The target is the sporulation protein YqfC from Bacillota: MKKRGIFSSELKENVVKAFELPPDLAYGSVLLSITGQNELLIENYRGILEYKDEHIRIQAKDCRILVVGKRLQIEYYTNEEMKIKGLIEQIIYEN

The starting binder is a nanobody: DVQLVESGGGLVQPGGSLRLSCAASESIFSGAAMAWYRQGPGEQRELVAVINSDGYPLYADSVKGRFTISRDNAKNMVYLLMSNLRPEDTAVYYCNRLNGGPWGQGTQVTVSS

Modelled complex:
Amino acid sequence: MKKRGIFSSELKENVVKAFELPPDLAYGSVLLSITGQNELLIENYRGILEYKDEHIRIQAKDCRILVVGKRLQIEYYTNEEMKIKGLIEQIIYEN
Amino acid sequence: DVQLVESGGGLVQPGGSLRLSCAASESIFSGAAMAWYRQGPGEQRELVAVINSDGYPLYADSVKGRFTISRDNAKNMVYLLMSNLRPEDTAVYYCNRLNGGPWGQGTQVTVSS
């Protein structure tokens, strides 16, 4: 979720920047939510680097996420989240 | 009728451009993320680009900045504009849903001097 900093227009932006996160924090840390061994929700991803039924590699802000398994598919994605289903065997952070 | 028809391939010199088209039945296209895949000689089919039903595109690293995927939801069409083509882009190109479906015949793209 993106948040606007407080330093737009001289007064309004200054007040907003004092009390709100900078806009670039809307591209914050990747969040992973795992349900059993079959479902992975990824939030704050930036792109797909590799998409195969045994390997899905996802670009995030400070890392890459490699999902290893069988019959992996991206069920859906939006600009903010992506859902991967299949048999998940490993989730590996790559730098 | 479950049908995918790819077109627009051909022979082009390195640095050239082509625009691929995919006509899909409504049953395949409606509400789906649509993708272009390619399969080079002796290789497995790989994802090239995808565009979700809201029009958000994602690209393989090998084609970022050179290829543009788009869709026309009123016509059930998906397109791939390929620019600055290289010999390694030589492949049969297929369109389909991101998460599977029947395959069409594909359209051959050959990049050769």

Residues are numbered sequentially along each chain, without an antibody numbering scheme. Every structure and binding outcome here comes from computation rather than experiment.

The site spans two stretches of the target, Y45 to K52 and Q73 to N79, mostly in strands. At the start, the binder's CDR2 residues V50, N52, Y56 and L58 gather around target Y77. Framework L47 rests against target Y51, while L98 and N99 in CDR3 reach target Y51, Q73, I74 and Y77. Each design adds substitutions to the best binder so far, called the parent, and is compared with it.

Is binding enhanced by A33L, I51V and N52L?

Prediction: No, it is greatly diminished, and no reliable pose emerges. Binder A33 and I51 only graze target Y77 in the parent, but the N52 side chain hydrogen-bonds to that residue's backbone. Leucine cannot do this, which may contribute to the loss.

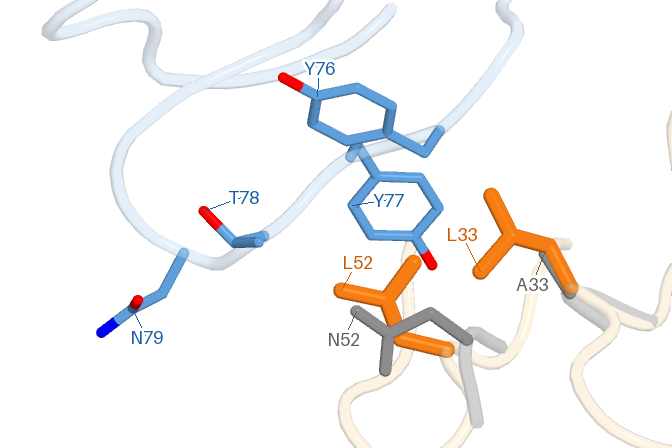
N52L and A33L overlaid on the parent's pose near target Y76 to N79, with old side chains gray, new ones orange and target residues blue. Each close-up shows one of several predicted models, with close polar atoms joined by dashes; some don't hold up in repeat predictions, and the text doesn't count them.

True or false: with L98Y and N99R, the binder no longer binds as well as the parent.

Prediction: True, it binds far less well. The parent's L98 lies against target Y51, I74 and Y77, and its N99 against Q73. Both replacements are larger and might crowd this patch, though the complex is too uncertain to tell.

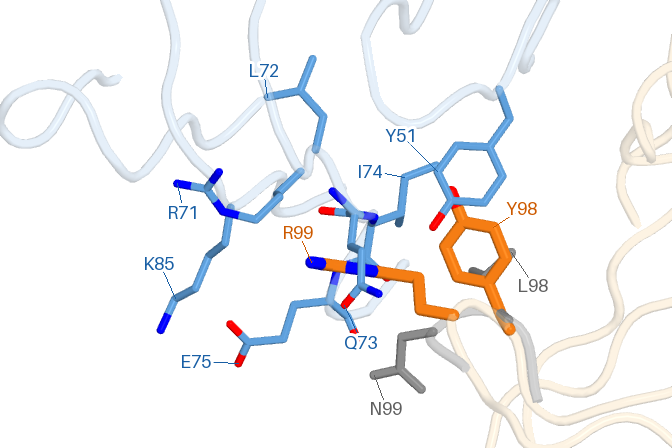
L98Y and N99R overlaid on the parent's pose, with target Y51, Q73, I74 and E75.

What happens to binding if we go with V50M and I51S?

Prediction: It improves, and this design becomes the parent. M50 keeps valine's contacts with target Y77 and also reaches I48, plausibly because its greasy side chain is longer. S51, like isoleucine, only brushes Y77, but the substitutions are not tested separately. In CDR3, binder N99 gains a hydrogen bond to target Y51 and loses its backbone bond to Q73, while L98 gives up its bond to target Y51 and its packing on Y77.

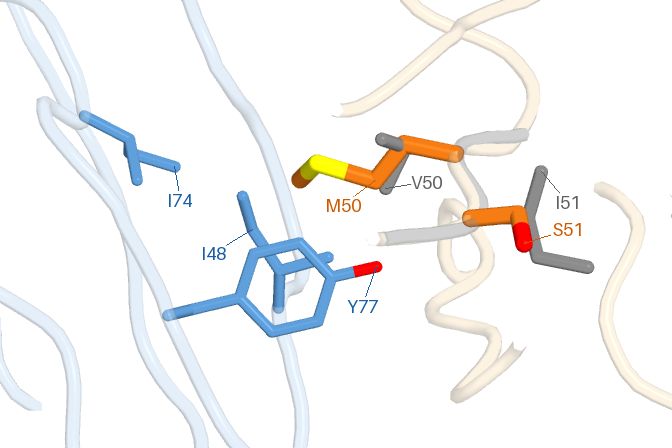
V50M and I51S with target I48, I74 and Y77.

Is this binder improved by A33N and D54E?

Prediction: It appears not; binding worsens. Neither position touches the target consistently in the parent. Now N33 skims target E75, Y76 and Y77, and E54 still finds no partner. These contacts don't explain the decline.

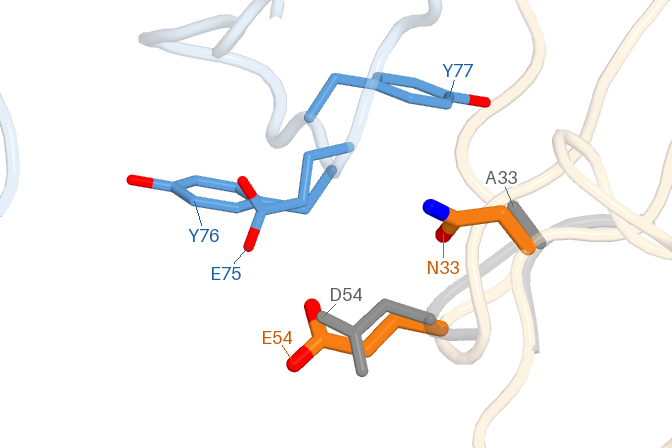
A33N and D54E with target E75, Y76 and Y77.

Do M50V and Y56L enhance binding?

Prediction: No, binding drops sharply, with no dependable pose. Returning to valine shortens the side chain that reaches target I48, and leucine removes a ring that sits against target Y77 and N79 in the starting design. Either change could matter.

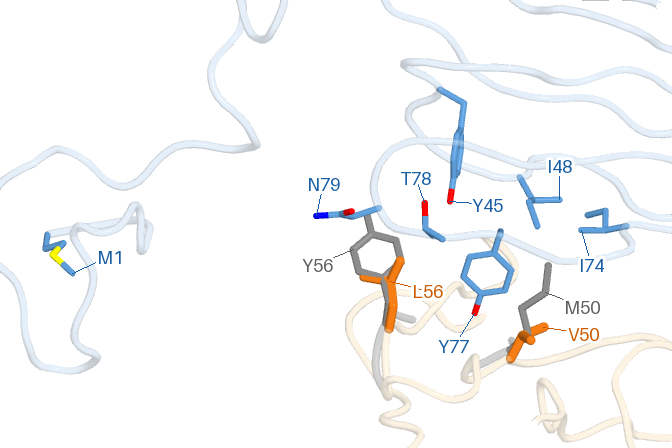
Y56L and M50V with target Y45, I48, Y77 and N79.

True or false: A33N, D54E and L58Y leave the binder weaker than its parent.

Prediction: False; it binds better, and all three carry forward. Where L58 lay against target Y45 and Y77, Y58 packs against target I48, E50 and Y51 and hydrogen-bonds to the Y51 backbone. The pose shifts. Binder N33 now bonds to the backbone of target Y77, and E54 to both the backbone and side chain of N79. Binder N52 trades its side-chain bond to Y77 for one to N79 and touches T78. M50 moves from target I48 to Y51 and loses its backbone bond to Y77.

A33N and D54E scored worse without L58Y on the same parent, so the tyrosine makes the difference here, perhaps by settling the binder where those polar side chains find partners.

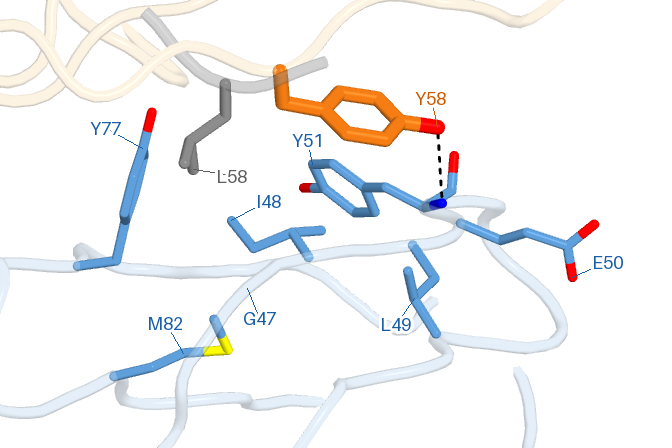
L58Y with target I48, E50, Y51 and Y77.

What happens with N33Y, S51G and N52K?

Prediction: Binding gets much weaker, and the pose is unresolved. The parent's N33 and N52 hydrogen-bond to target Y77 and N79. A bulky ring and a long, charged lysine probably fit poorly where these compact amides sit, and glycine may loosen CDR2.

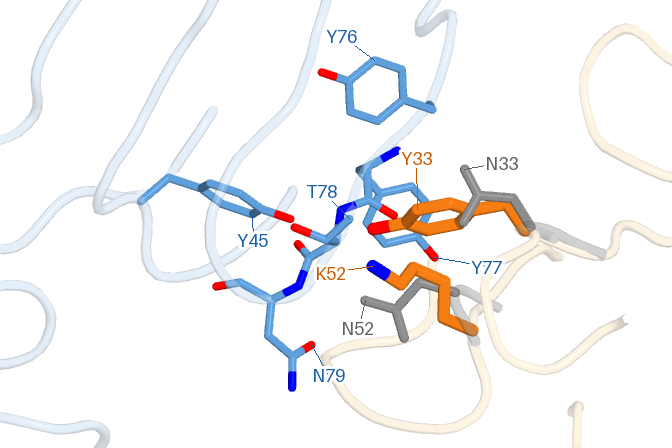
N33Y and N52K overlaid on the parent's pose, with target Y76 to N79.

Do E54S, Y56N and L98V improve the binder?

Prediction: It appears not; binding worsens greatly. S54 hardly reaches target N79, which glutamate held by hydrogen bonds, and V98 retreats from target I74. N56 gives up tyrosine's packing on target G47 and Y77 but keeps the backbone bond to Y77 and adds one to N79. Binder N99 also loses its bond to target Q73. Shorter side chains seem to cost contact, though no single one can be blamed.

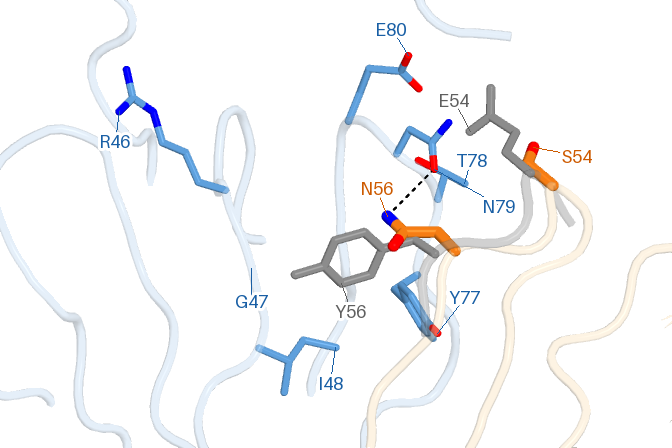
Y56N and E54S with target G47, Y77 and N79.

Is binding enhanced by N52K, Y56L and N99F?

Prediction: No, it is much diminished, and no trustworthy complex forms. The parent's N99 hydrogen-bonds to target Q73 and the I74 backbone, which a phenylalanine side chain cannot do. N52K and Y56L also disturb residues lying against target Y77.

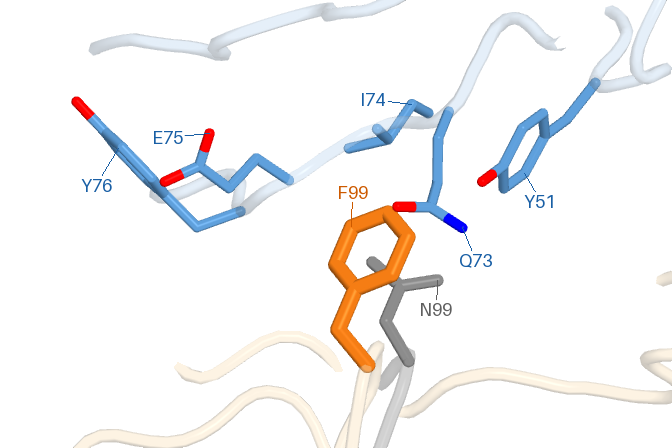
N99F overlaid on the parent's pose, with target Q73, I74 and E75.

True or false: with N33V, Y56F and L98D, the binder falls behind its parent.

Prediction: True, far behind, with no clear pose. Y56F removes only a hydroxyl. The other changes look more disruptive: valine cannot replace N33's side-chain bond to the target Y77 backbone, and aspartate puts a charge where leucine meets the hydrophobic target I74.

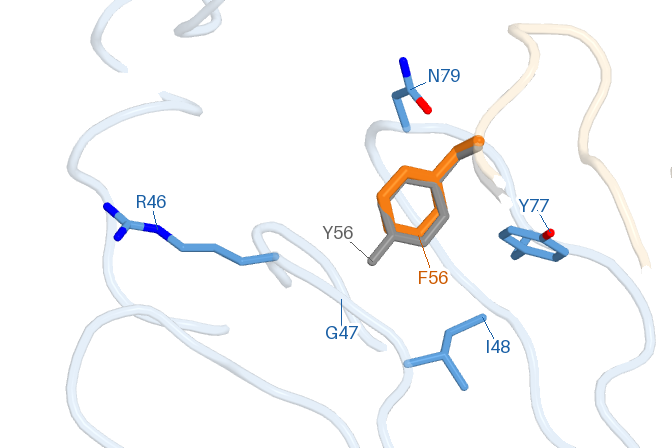
Y56F overlaid on the parent's pose, with target G47, Y77 and N79.

What if we go with N52D and Y58L?

Prediction: Binding gets far weaker, and the binder cannot be placed reliably. Leucine lacks the hydroxyl that Y58 offers the target Y51 backbone, undoing the earlier helpful substitution. Aspartate keeps N52's shape but brings a charge and loses a hydrogen-bond donor beside target N79.

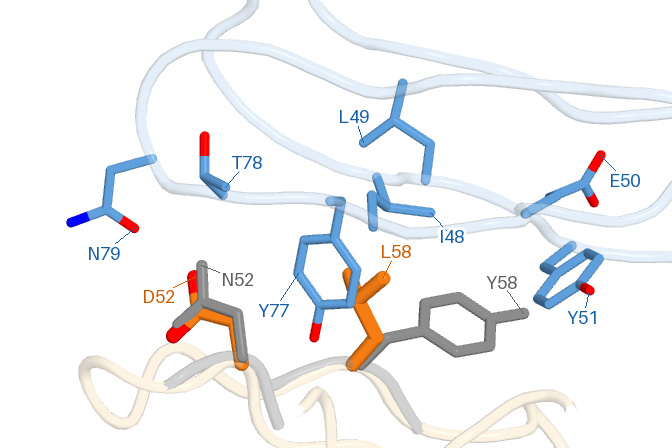
Y58L and N52D overlaid on the parent's pose, with target I48, Y51, Y77 and N79.

Is the binder improved by S51E, N52D and N99Y?

Prediction: It appears not; binding is far worse and the pose uncertain. Two neighboring negative charges enter CDR2 near target Y77, while a large ring replaces the amide bonded to target Q73 and I74. Their effects cannot be separated.

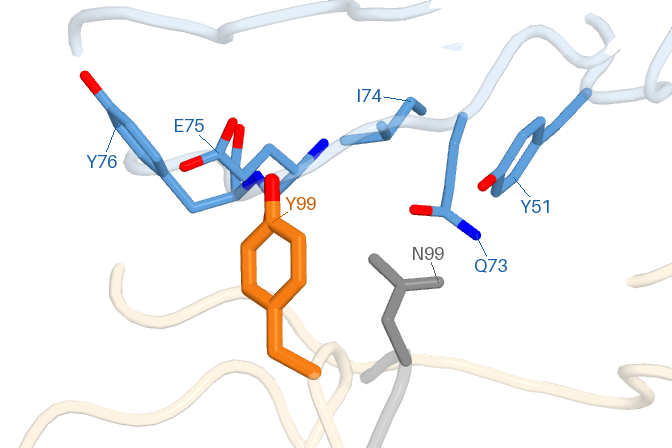
N99Y overlaid on the parent's pose, with target Q73, I74 and E75.

Do S51T and N99S enhance binding?

Prediction: No, it is diminished. T51 stays as marginal to target Y77 as serine was, but S99 loses asparagine's hold on target Q73 and I74. That loss is the likelier cause, and new packing between binder L98 and target Y77 evidently does not offset it.

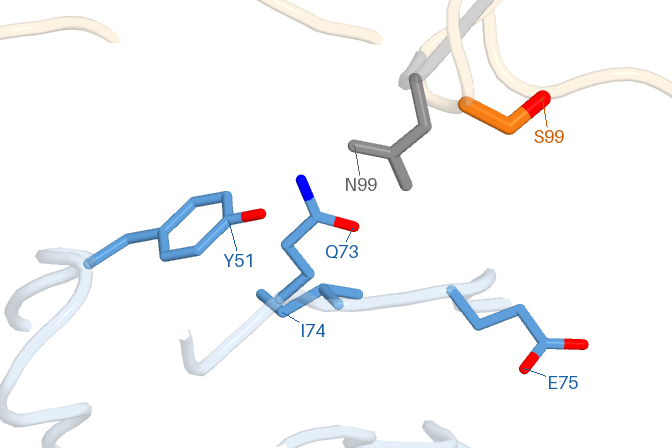
N99S with target Y51, Q73, I74 and E75.

True or false: with Y56T and P57G, the binder no longer binds as well as the parent.

Prediction: False; it binds better and becomes the new parent. T56 sheds the ring's packing on target G47 and Y77, keeps the backbone bond to Y77 and gains a hydrogen bond to N79. G57 remains peripheral, though replacing proline may free the backbone. The pose shifts again: binder Y58 leaves target E50 and Y51 for G47 and the I48 backbone, N33 adds packing on target Y76, and M50 regains its backbone bond to Y77.

N56 made the same bonds as T56 in a much weaker design, so those bonds alone do not guarantee a gain.

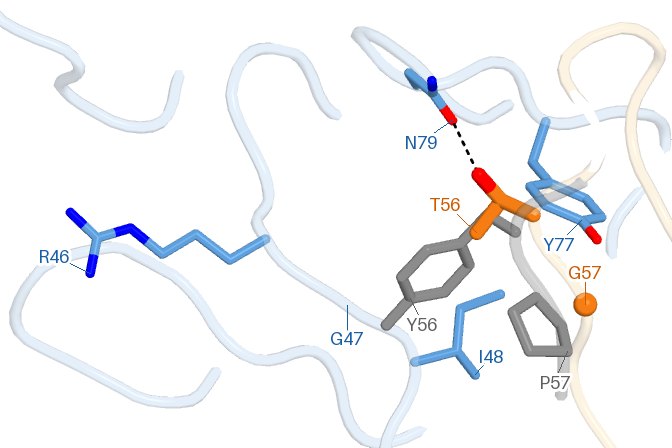
Y56T and P57G with target G47, I48, Y77 and N79.

What do Y58W and N99Y do to binding?

Prediction: It gets much weaker. In a shifted pose, W58 still hydrogen-bonds to the target I48 backbone, but packs against target I48 and Y51 instead of G47, I48 and Y77. Y99 lies against target Q73 and E75 without asparagine's bond to the I74 backbone. The added bulk seems a poor trade for the parent's fit.

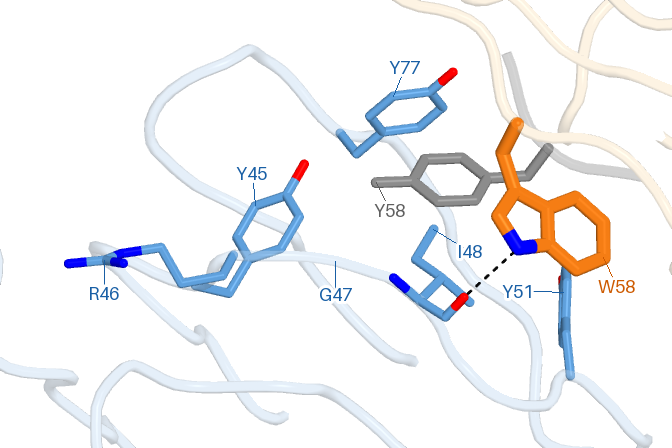
Y58W with target G47, I48, Y51 and Y77.

Is this binder improved by Y58E and N99D?

Prediction: It appears not; binding falls steeply, leaving no credible pose. Glutamate removes the ring that packs against target G47, I48 and Y77. Neither acidic side chain would normally donate a hydrogen bond, which may matter where the parent engages the backbone of target I48 and I74.

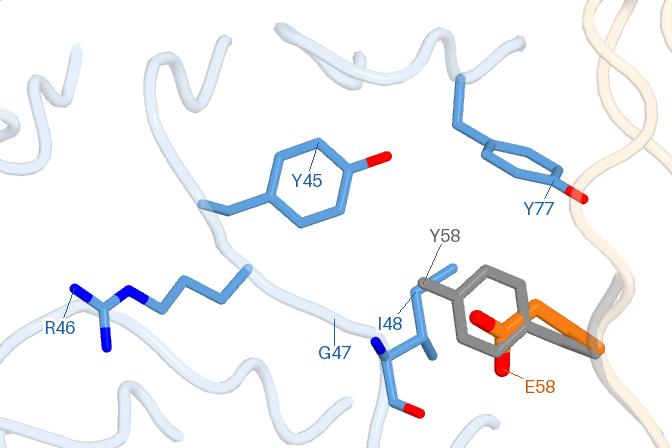
Y58E overlaid on the parent's pose, with target G47, I48 and Y77.

Is binding enhanced by M50W and T56I?

Prediction: No, it is greatly diminished, and the pose is undetermined. Rigid tryptophan may not fit where methionine nestles against target Y51 and Y77. Isoleucine lacks the hydroxyl with which T56 bonds to target N79.

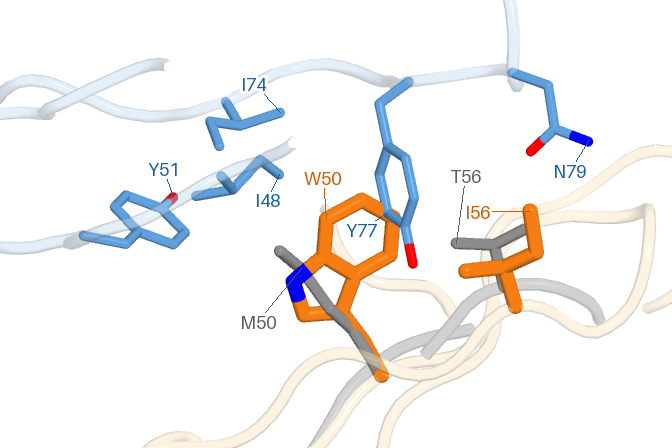
M50W and T56I overlaid on the parent's pose, with target Y51, Y77 and N79.

True or false: E54D and Y58L leave the binder weaker than its parent.

Prediction: True, far weaker, with no convincing pose. Both restore starting residues. Aspartate keeps the charge but may fall short of target N79, and leucine cannot make tyrosine's side-chain bond to the target I48 backbone.

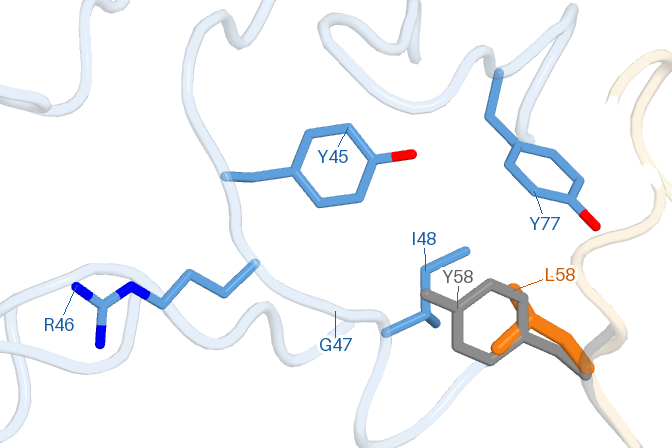
Y58L overlaid on the parent's pose, with target G47, I48 and Y77.

What happens if we go with E54G, Y58W and N99D?

Prediction: Binding gets much weaker, and no pose is well supported. Glycine removes the side chain holding target N79, while the other substitutions alter the residues bonded to target I48 and I74. Several anchors change together, so the cause stays open.

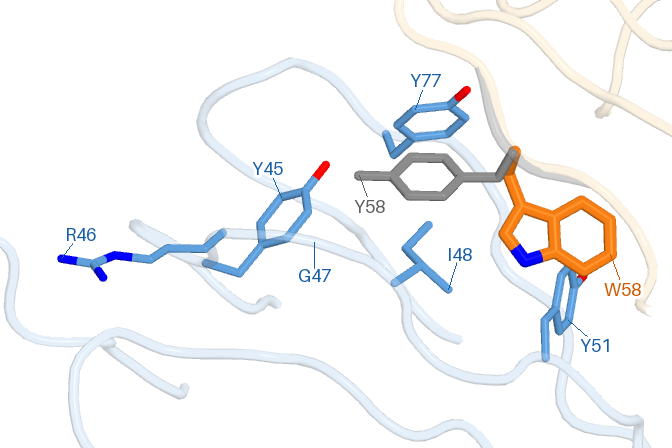
Y58W overlaid on the parent's pose, with target G47, I48, Y51 and Y77.

The best design overall carries A33N, V50M, I51S, D54E, Y56T, P57G and L58Y. It is predicted to bind far better than the start, with moderate confidence in the modelled interface.

Its sequence is: DVQLVESGGGLVQPGGSLRLSCAASESIFSGANMAWYRQGPGEQRELVAMSNSEGTGYYADSVKGRFTISRDNAKNMVYLLMSNLRPEDTAVYYCNRLNGGPWGQGTQVTVSS

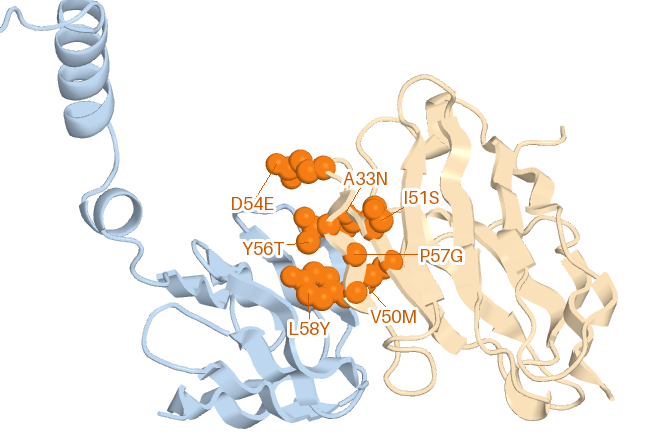
The final complex, with the target pale blue, the binder pale orange and side chains that differ from the start as orange spheres.

The predictions favor a binder that surrounds target Y77 and hydrogen-bonds to the backbone and polar side chains nearby. For packing, they favor a flexible methionine at binder position 50, against target Y51 and Y77, and tyrosine at 58, whose ring meets target G47, I48 and Y77 while its hydroxyl reaches the I48 backbone. Binder leucines 47 and 98 cover target Y51 and I74.

The polar positions favor asparagine at 33 and 99, for the backbone of target Y77 and I74. Around target N79, they favor asparagine at 52, the reach of glutamate at 54, and threonine at 56, paired with glycine at 57.

Designs with large rings at 33 or 99, tryptophan at 50 or 58, new charges at 52, 58, 98 or 99, or any replacement of N52 all have poorer predicted binding. Those substitutions always come with others, so they are cautions rather than firm rules. Context matters too: N33 and E54 find their partners only once Y58 is present.